Side-chain recognition in a minibinder for a GrpB family protein

The target is a GrpB family protein from a Clostridiales bacterium, or possibly one domain of it.

Target sequence: MVILEKQNYNQNLRAYNEIKNQLKKQINKEIEISHVGSTSIPSIKYGKNIIDILIGAKDKKEFAEIAKILESINYIPSDKSKTEEYQFFASTNEETKSGDIHIHLALKDTNRYKEFILLKEYLLENKKEAIAYSNFKQKLISIQTNNRAEYKRLKSEYVTKIIEKINKITY

Its binding site combines helices, strands and loops, with hydrophobic patches among charged side chains. The binder is a 78-residue, largely helical protein.

Starting binder: MKEIKREIYRRGFKIIDLDVDPEELEEIFEKKMEELEKELIRKYNLNEEERKELEKIVDRMFDMFDSFVFPYPLLNAF

Backbone model:
């Protein structure tokens, strides 16, 4: 069953800022860290309260260094979805006051990295579209309660159309 | 509920590590997590409120599965 709940934007923002400050100290480098995903967008009222964090690495050497540090501080690295340009990490630490922490480590000069930023900025600047997307997700749950695959497929189609629109405007 | 959450994550990550292609792995994961949810309800005699919390934990493990296995994390994040 896919579950959406009301998101507490201010609580999630505070949790993000605490995690960011810890990461900056532990990585001990000047790094680019961003709050991304639905909890970073006030107009998206429903979701899973997951704190999605984007970390940009300037090159492959820095990527490897950051990945090693994240694993050393109890973020579980992905293996199957890992590429030379991207790696996903999830927290198993249950001490956070907000939802789960998901870290997206990406090389800054890649489409993977840029799309996170562009999608967030677009939805922040286009409040009506952010609200429409939030309502669309809630509608999908009412129709597709026990069909995760169909929920993911329809959500993916919607988000892909937004990304295509962003790319068309950019170029 | 801490012990239950740890068991779901432990069992979930064990399945994620199987050397099976992603679509087949997703079918196995869905079946195994459904069985595990029923097992835990019975083992701990969970009440209605505890079952709701269990459903949220299982749903979050599915989100982790998607991001660990498939290369489209942008779609999961938003």
């Amino acid at each position: 069953m896919v579950i959406l709940e009301k998101q507490n934007y201010n609580q999630n923002l505070r949790a993000y800022n605490e995690i960011k400050n810890q990461l900056k100290k532990q990585i001990n480098k000047e790094i680019e860290i961003s709050h991304v995903g639905s909890t970073s967008i006030p107009s998206i009222k429903y979701g899973k309260n997951i704190i999605d964090i984007l970390i940009g690495a300037k090159d492959k050497k820095e990527f490897a260094e950051i990945a090693k540090i994240l694993e050393s501080i109890n973020y579980i690295p992905s293996d199957k979805s890992k590429t030379e340009e991207y790696q996903f990490f999830a927290s198993t630490n249950e001490e956070t006051k907000s939802g789960d922490i998901h870290i997206h480590l990406a090389l800054k000069d890649t489409n993977r990295y840029k799309e996170f930023i562009l999608l967030k900025e677009y939805l922040l600047e286009n409040k009506k579209e952010a609200i429409a997307y939030s309502n669309f997700k809630q509608k999908l749950i009412s129709i597709q309660t026990n069909n995760r695959a169909e929920y993911k497929r329809l959500k993916s189609e919607y988000v892909t159309k937004i990304i295509e629109k962003i790319n068309k405007i950019t170029y | 509920m801490k012990e239950i959450k740890r068991e779901i994550y432990r069992r979930g990550f064990k399945i994620i590590d199987l050397d099976v292609d992603p679509e087949e792995l997703e079918e196995i994961f869905e079946k195994k997590m459904e069985e595990l949810e029923k097992e835990l309800i019975r083992k701990y005699n969970l009440n209605e409120e505890e079952r709701k919390e269990l459903e949220k934990i299982v749903d979050r493990m599915f989100d982790m599965f998607d991001s660990f296995v498939f290369p489209y994390p942008l779609l999961n994040a938003f």

All structures and binding effects here are computed estimates that only experiment could confirm. Each mutant is built on the best design so far, the baseline, and compared with it. Mutations are always in the binder, and those made together share one outcome.

1. With E30→I, D59→N, F62→Y and D66→E, predicted affinity decreases. Binder D59 forms salt bridges with target K48 and R148, whereas neutral asparagine keeps a hydrogen bond to R148 but neither ion pair, a plausible cost. Binder E66 shifts its salt bridge from target K152 to R148. The tyrosine rests against R148 as the phenylalanine does, and position 30 makes no lasting contact.

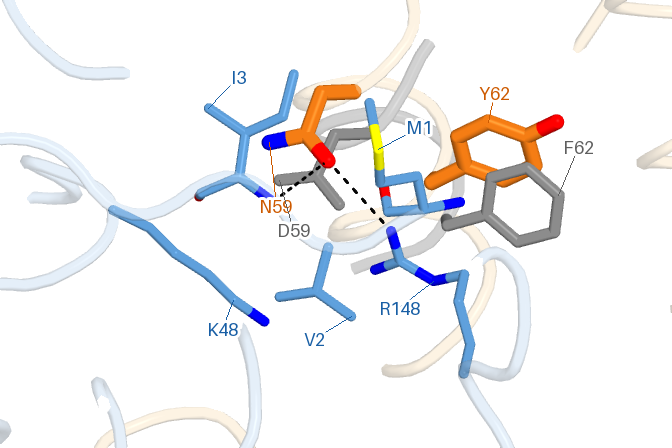
D59→N and F62→Y near target I3, K48 and R148, with old side chains in gray, new ones in orange and target residues in blue. Each close-up shows one of several predicted models, with close polar atoms joined by dashes; the text goes by what most predictions agree on, which may be fewer bonds.

2. The pair V69→H and P71→E is predicted to be deleterious. Histidine leans on target K80, which valine only grazes, but the backbone hydrogen bond from binder position 71 to target R112 disappears. Proline's ring may hold this loop in a suitable shape.

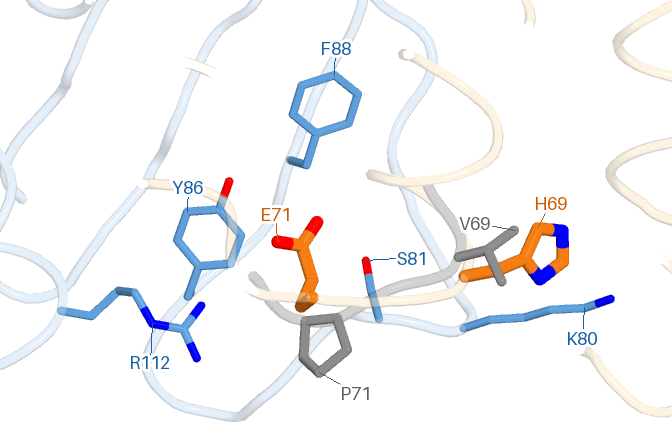
P71→E and V69→H with target K80, S81 and R112.

3. The mutant carrying E26→W, D63→E, M64→Y and L74→Y is inferior by the score. Tryptophan trades a salt bridge with target K152 for packing on R148 and A149, while binder E63 preserves the aspartate's contacts. Both tyrosines add hydrogen bonds, but binder Y74 loses target L119. The new polar contacts may not repay the lost ion pairing and hydrophobic fit.

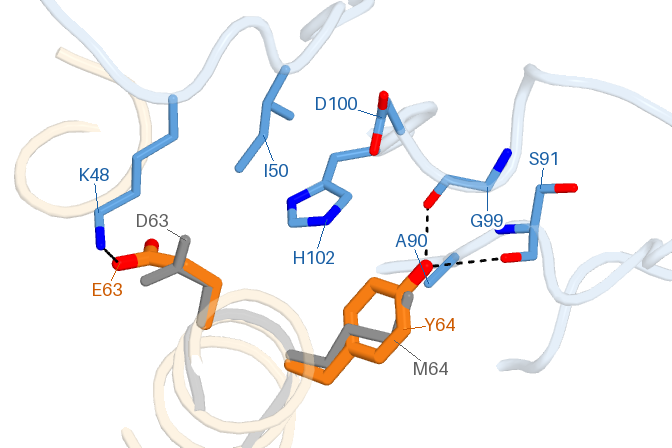
M64→Y and D63→E among target K48, I50, A90 and H102.

4. Together, K2→R, F62→W, S67→W and A77→H are predicted to destabilize the complex. Each larger residue keeps or extends its contacts: binder W67 reaches target Y86 and H104, and binder H77 hydrogen-bonds to target H102. However, binder P73 loses its packing against target Y86 and F116, suggesting that the added bulk unseats the fourth helix.

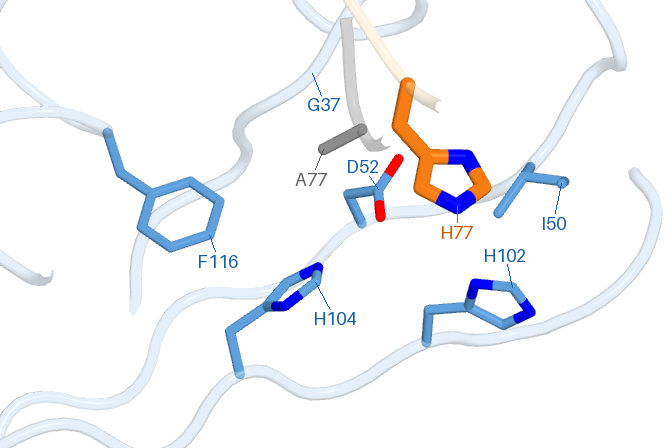
A77→H beside target I50, D52 and H102.

5. V20→I, E55→P, K56→F and F62→R leave predicted affinity about the same, and the baseline stands. Phenylalanine retains the lysine's contact with target I3 but not its salt bridge to E5. Proline meets target M1, and binder R62 still lies against target R148. These positions seem tolerant, although new contacts from binder K5 may mask a loss.

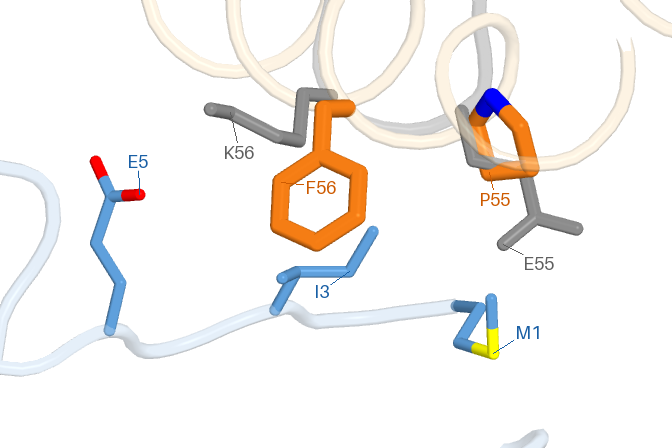
K56→F and E55→P near target M1, I3 and E5.

6. With D17→F and P73→L, predicted affinity decreases sharply, and the binder can no longer be placed reliably. In the baseline, binder D17 only brushes target K80, whereas binder P73 sits against the aromatic rings of target Y86 and F116. Losing that compact, rigid ring is the likelier cause, though it is not tested alone.

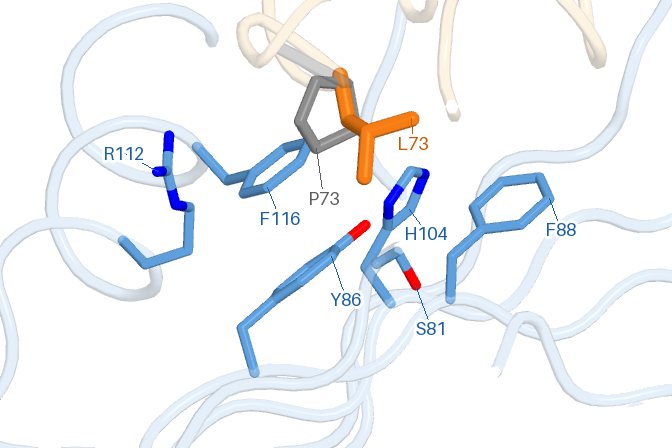
P73→L with target Y86, R112 and F116.

7. The combination of M64→V and F68→M is predicted to stabilize the complex and becomes the baseline. Valine keeps target A90 while releasing D100. Binder M68 gives up target A90 but retains I76, P77, S78 and F88, along with the backbone hydrogen bonds to S81. Shrinking both residues may relieve crowding over the target's strands, although the contacts alone do not explain the gain.

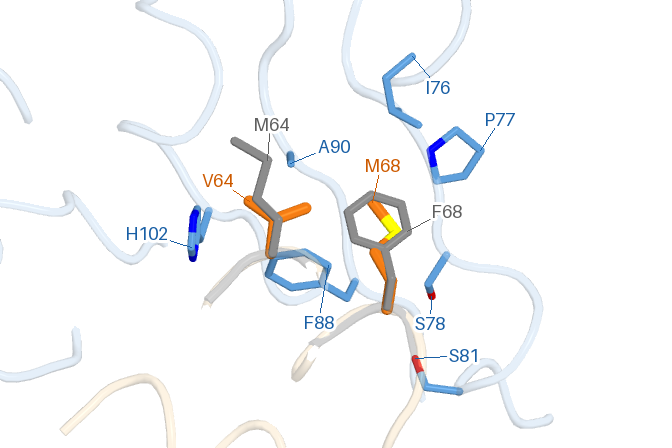
F68→M and M64→V over target I76, S81, F88 and A90.

8. Introducing D17→E, V69→Q, L74→I and N76→W is predicted to be deleterious. Isoleucine keeps all of leucine's partners, tryptophan engages target K152 and K155, and the other two mutations contribute little contact. Binder M68, however, loses target P77 and one hydrogen bond to S81, so the cost may be indirect.

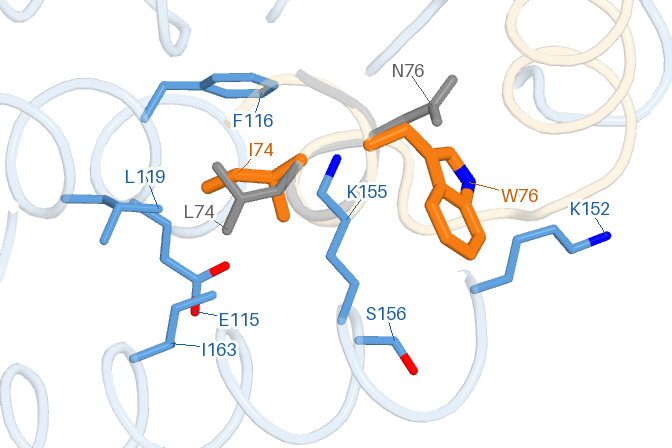
L74→I and N76→W with target F116, L119, K152 and K155.

9. Predicted affinity decreases for K5→Y, E26→Q, R60→Q and L75→K. The first three remove salt bridges: binder K5 with target D100, binder E26 with target K152, and binder R60 with target E5 and D100. Binder K75 keeps leucine's contacts and adds hydrogen bonds to target S156 and T160, apparently too little to offset the lost charge pairing.

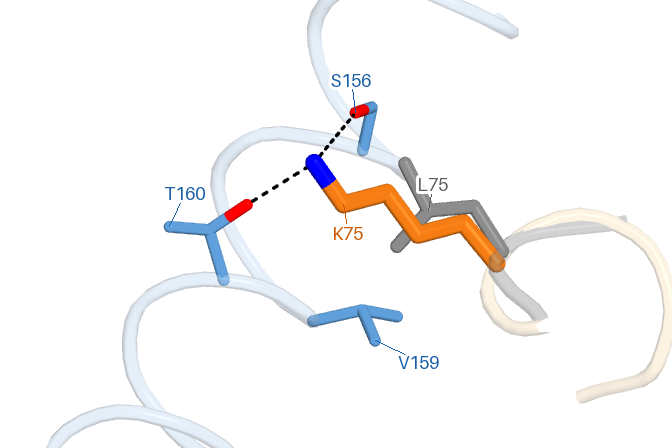
L75→K beside target S156, V159 and T160.

10. The mutant with R60→Y, D63→Q, A77→Q and F78→Y is far inferior by the score. The first two exchange salt bridges to target E5, D100 and K48 for packing and neutral hydrogen bonds. Binder Q77 extends to target H104 and F116. Binder Y78 gains a hydrogen bond to the backbone of target G37 but loses K120. Lost ion pairs and crowding around the binder's C-terminus could both contribute.

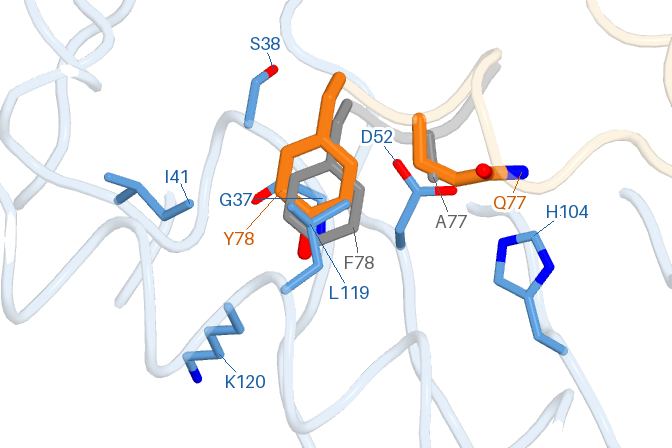
F78→Y and A77→Q among target G37, S38, D52, L119 and K120.

11. K56→I with L75→A is predicted to be neutral and is not retained. Isoleucine lies against target I3 and E5 without the lysine's salt bridge. Alanine preserves both the packing on target S156 and V159 and the backbone hydrogen bond to K155, suggesting that most of the leucine side chain is dispensable.

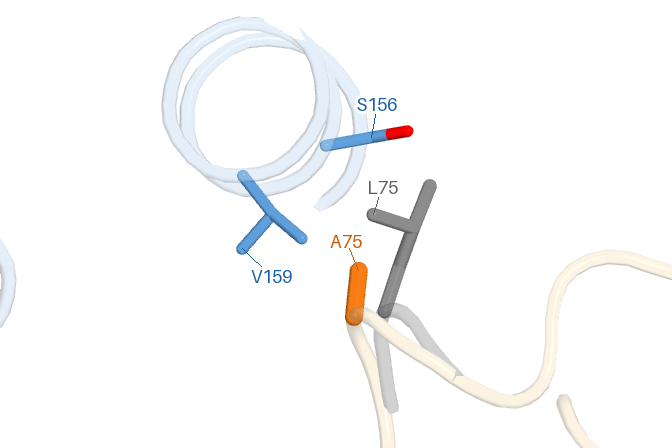
L75→A with target S156 and V159.

12. L18→W, V69→Q, P71→Q and F78→K are predicted to be strongly deleterious, leaving no dependable binding mode. In the baseline, binder F78 nestles among target G37, I41, L119 and K120, where lysine would bring positive charge into a largely nonpolar pocket. Binder L18 and P71 make backbone hydrogen bonds to target K80 and R112, so altered loop shapes may also matter.

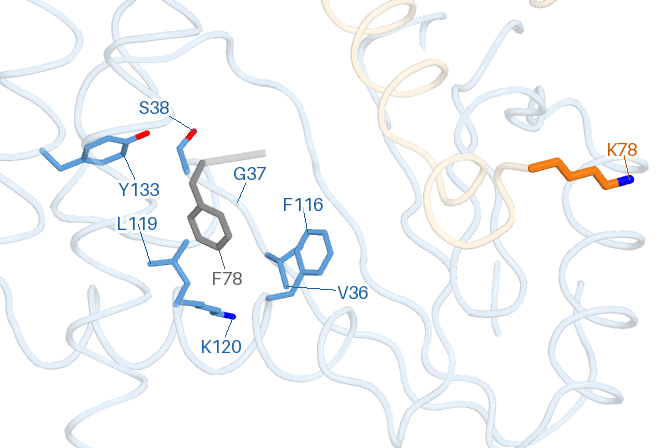
F78→K, superimposed on the baseline pose, with target G37, L119, K120 and Y133.

13. With K2→N and V69→W, predicted affinity falls steeply. Asparagine loses only a glancing contact with target E94, and tryptophan settles against target K80. Meanwhile, binder M68 loses target P77, and binder L75 loses its hydrogen bond to target K155. The bulky indole may shift the binder, but these contacts hardly account for so large an effect.

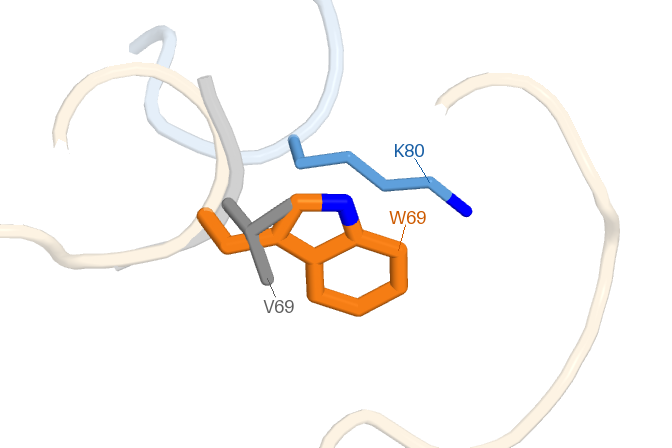
V69→W next to target K80.

14. The set Y9→F, V20→Y, S67→G and L75→A is predicted to be beneficial and is carried forward as the baseline. Binder F9 packs against target S98 and G99, where the tyrosine has no persistent contact, while binder Y20 remains peripheral. Glycine gives up target F88, but it and alanine keep their backbone hydrogen bonds to target S81 and K155, respectively. Binder I16 gains one to target K80. Smaller residues may permit closer seating, though no single mutation can be credited.

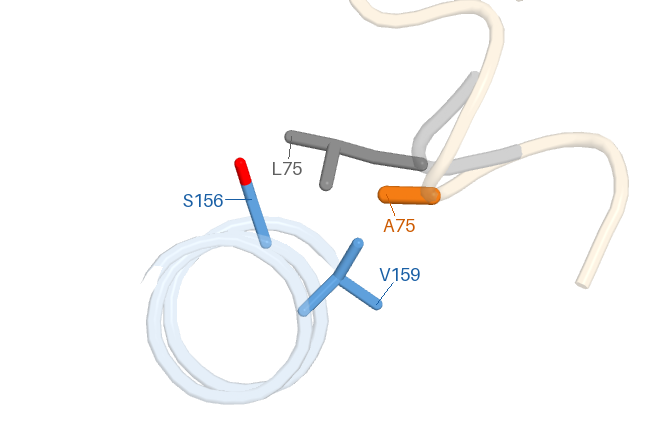
L75→A against target S156 and V159.

15. R6→Y, M68→P, P73→I and A75→L are predicted to destabilize the complex severely. Tyrosine forfeits a salt bridge with target E94. Proline, which lacks an amide hydrogen and distorts helices, loses the hydrogen bonds to target S81 and the contacts with I76 and P77. Binder I73 keeps target Y86 but loses R112 and F116, and the restored leucine lacks its earlier bond to target K155. Several anchors thus appear to loosen at once.

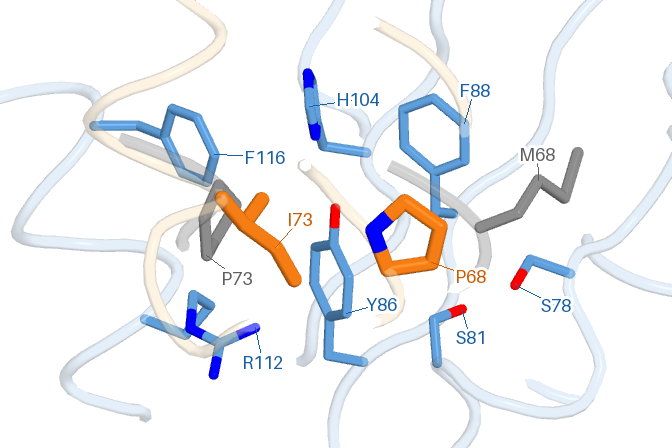
M68→P and P73→I with target S81, Y86, F88 and F116.

16. For F62→H and D63→S, predicted affinity is essentially unchanged, so the baseline stays. Histidine takes over the packing on target R148. Serine replaces the salt bridge to target K48 with a hydrogen bond and no longer reaches I50, suggesting that a charge is not essential at binder position 63.

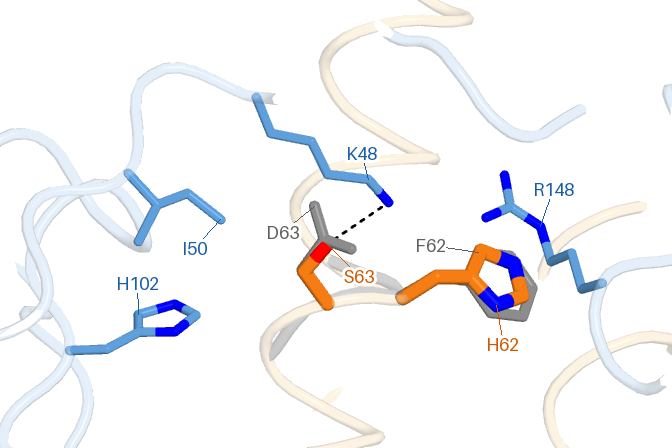
D63→S and F62→H near target K48, I50 and R148.

The best design is mutant 14, which carries Y9→F, V20→Y, M64→V, S67→G, F68→M and L75→A. Its interface is confidently modelled, and it is predicted to bind far better than the starting design.

Final binder: MKEIKREIFRRGFKIIDLDYDPEELEEIFEKKMEELEKELIRKYNLNEEERKELEKIVDRMFDVFDGMVFPYPLANAF

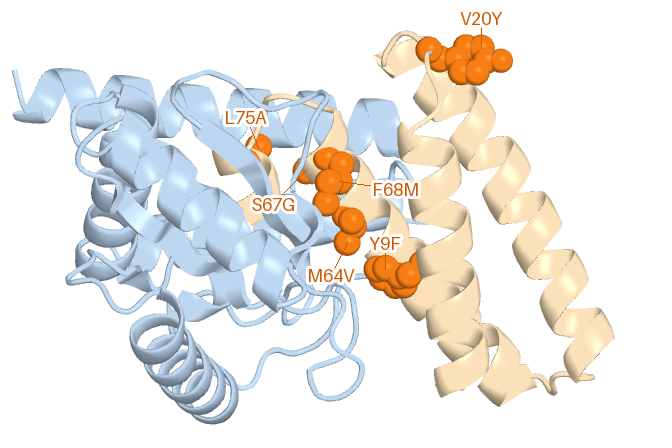
The final complex, with the target in pale blue, the binder in pale orange and side chains that differ from the start as orange spheres.

For this target, the predictions favor hydrophobic anchors of well-matched size, though combined mutations make each preference an inference. At the binder's C-terminus, they favor proline at 73 against target Y86 and F116, leucine at 74 near target F116 and I163, and phenylalanine at 78 among target I41 and L119. Small residues suit binder positions 75 and 77, whose backbones bond to target K155 and S38. Along the third helix, the favored binder residues are V64, G67 and M68, with an intact backbone facing target S81. Binder F9 fits against target S98 and G99.

Around these anchors, the predictions favor complementary charges: binder E26 and D66 opposite target K152, binder D59 opposite target K48 and R148, and binder K5 and R60 opposite target D100. Binder positions 56, 62 and 63 appear more forgiving. They disfavor replacing binder P71, P73 or F78, placing proline at 68, enlarging V69 or A77, and giving up several salt bridges at once, even when the replacements add contacts of their own.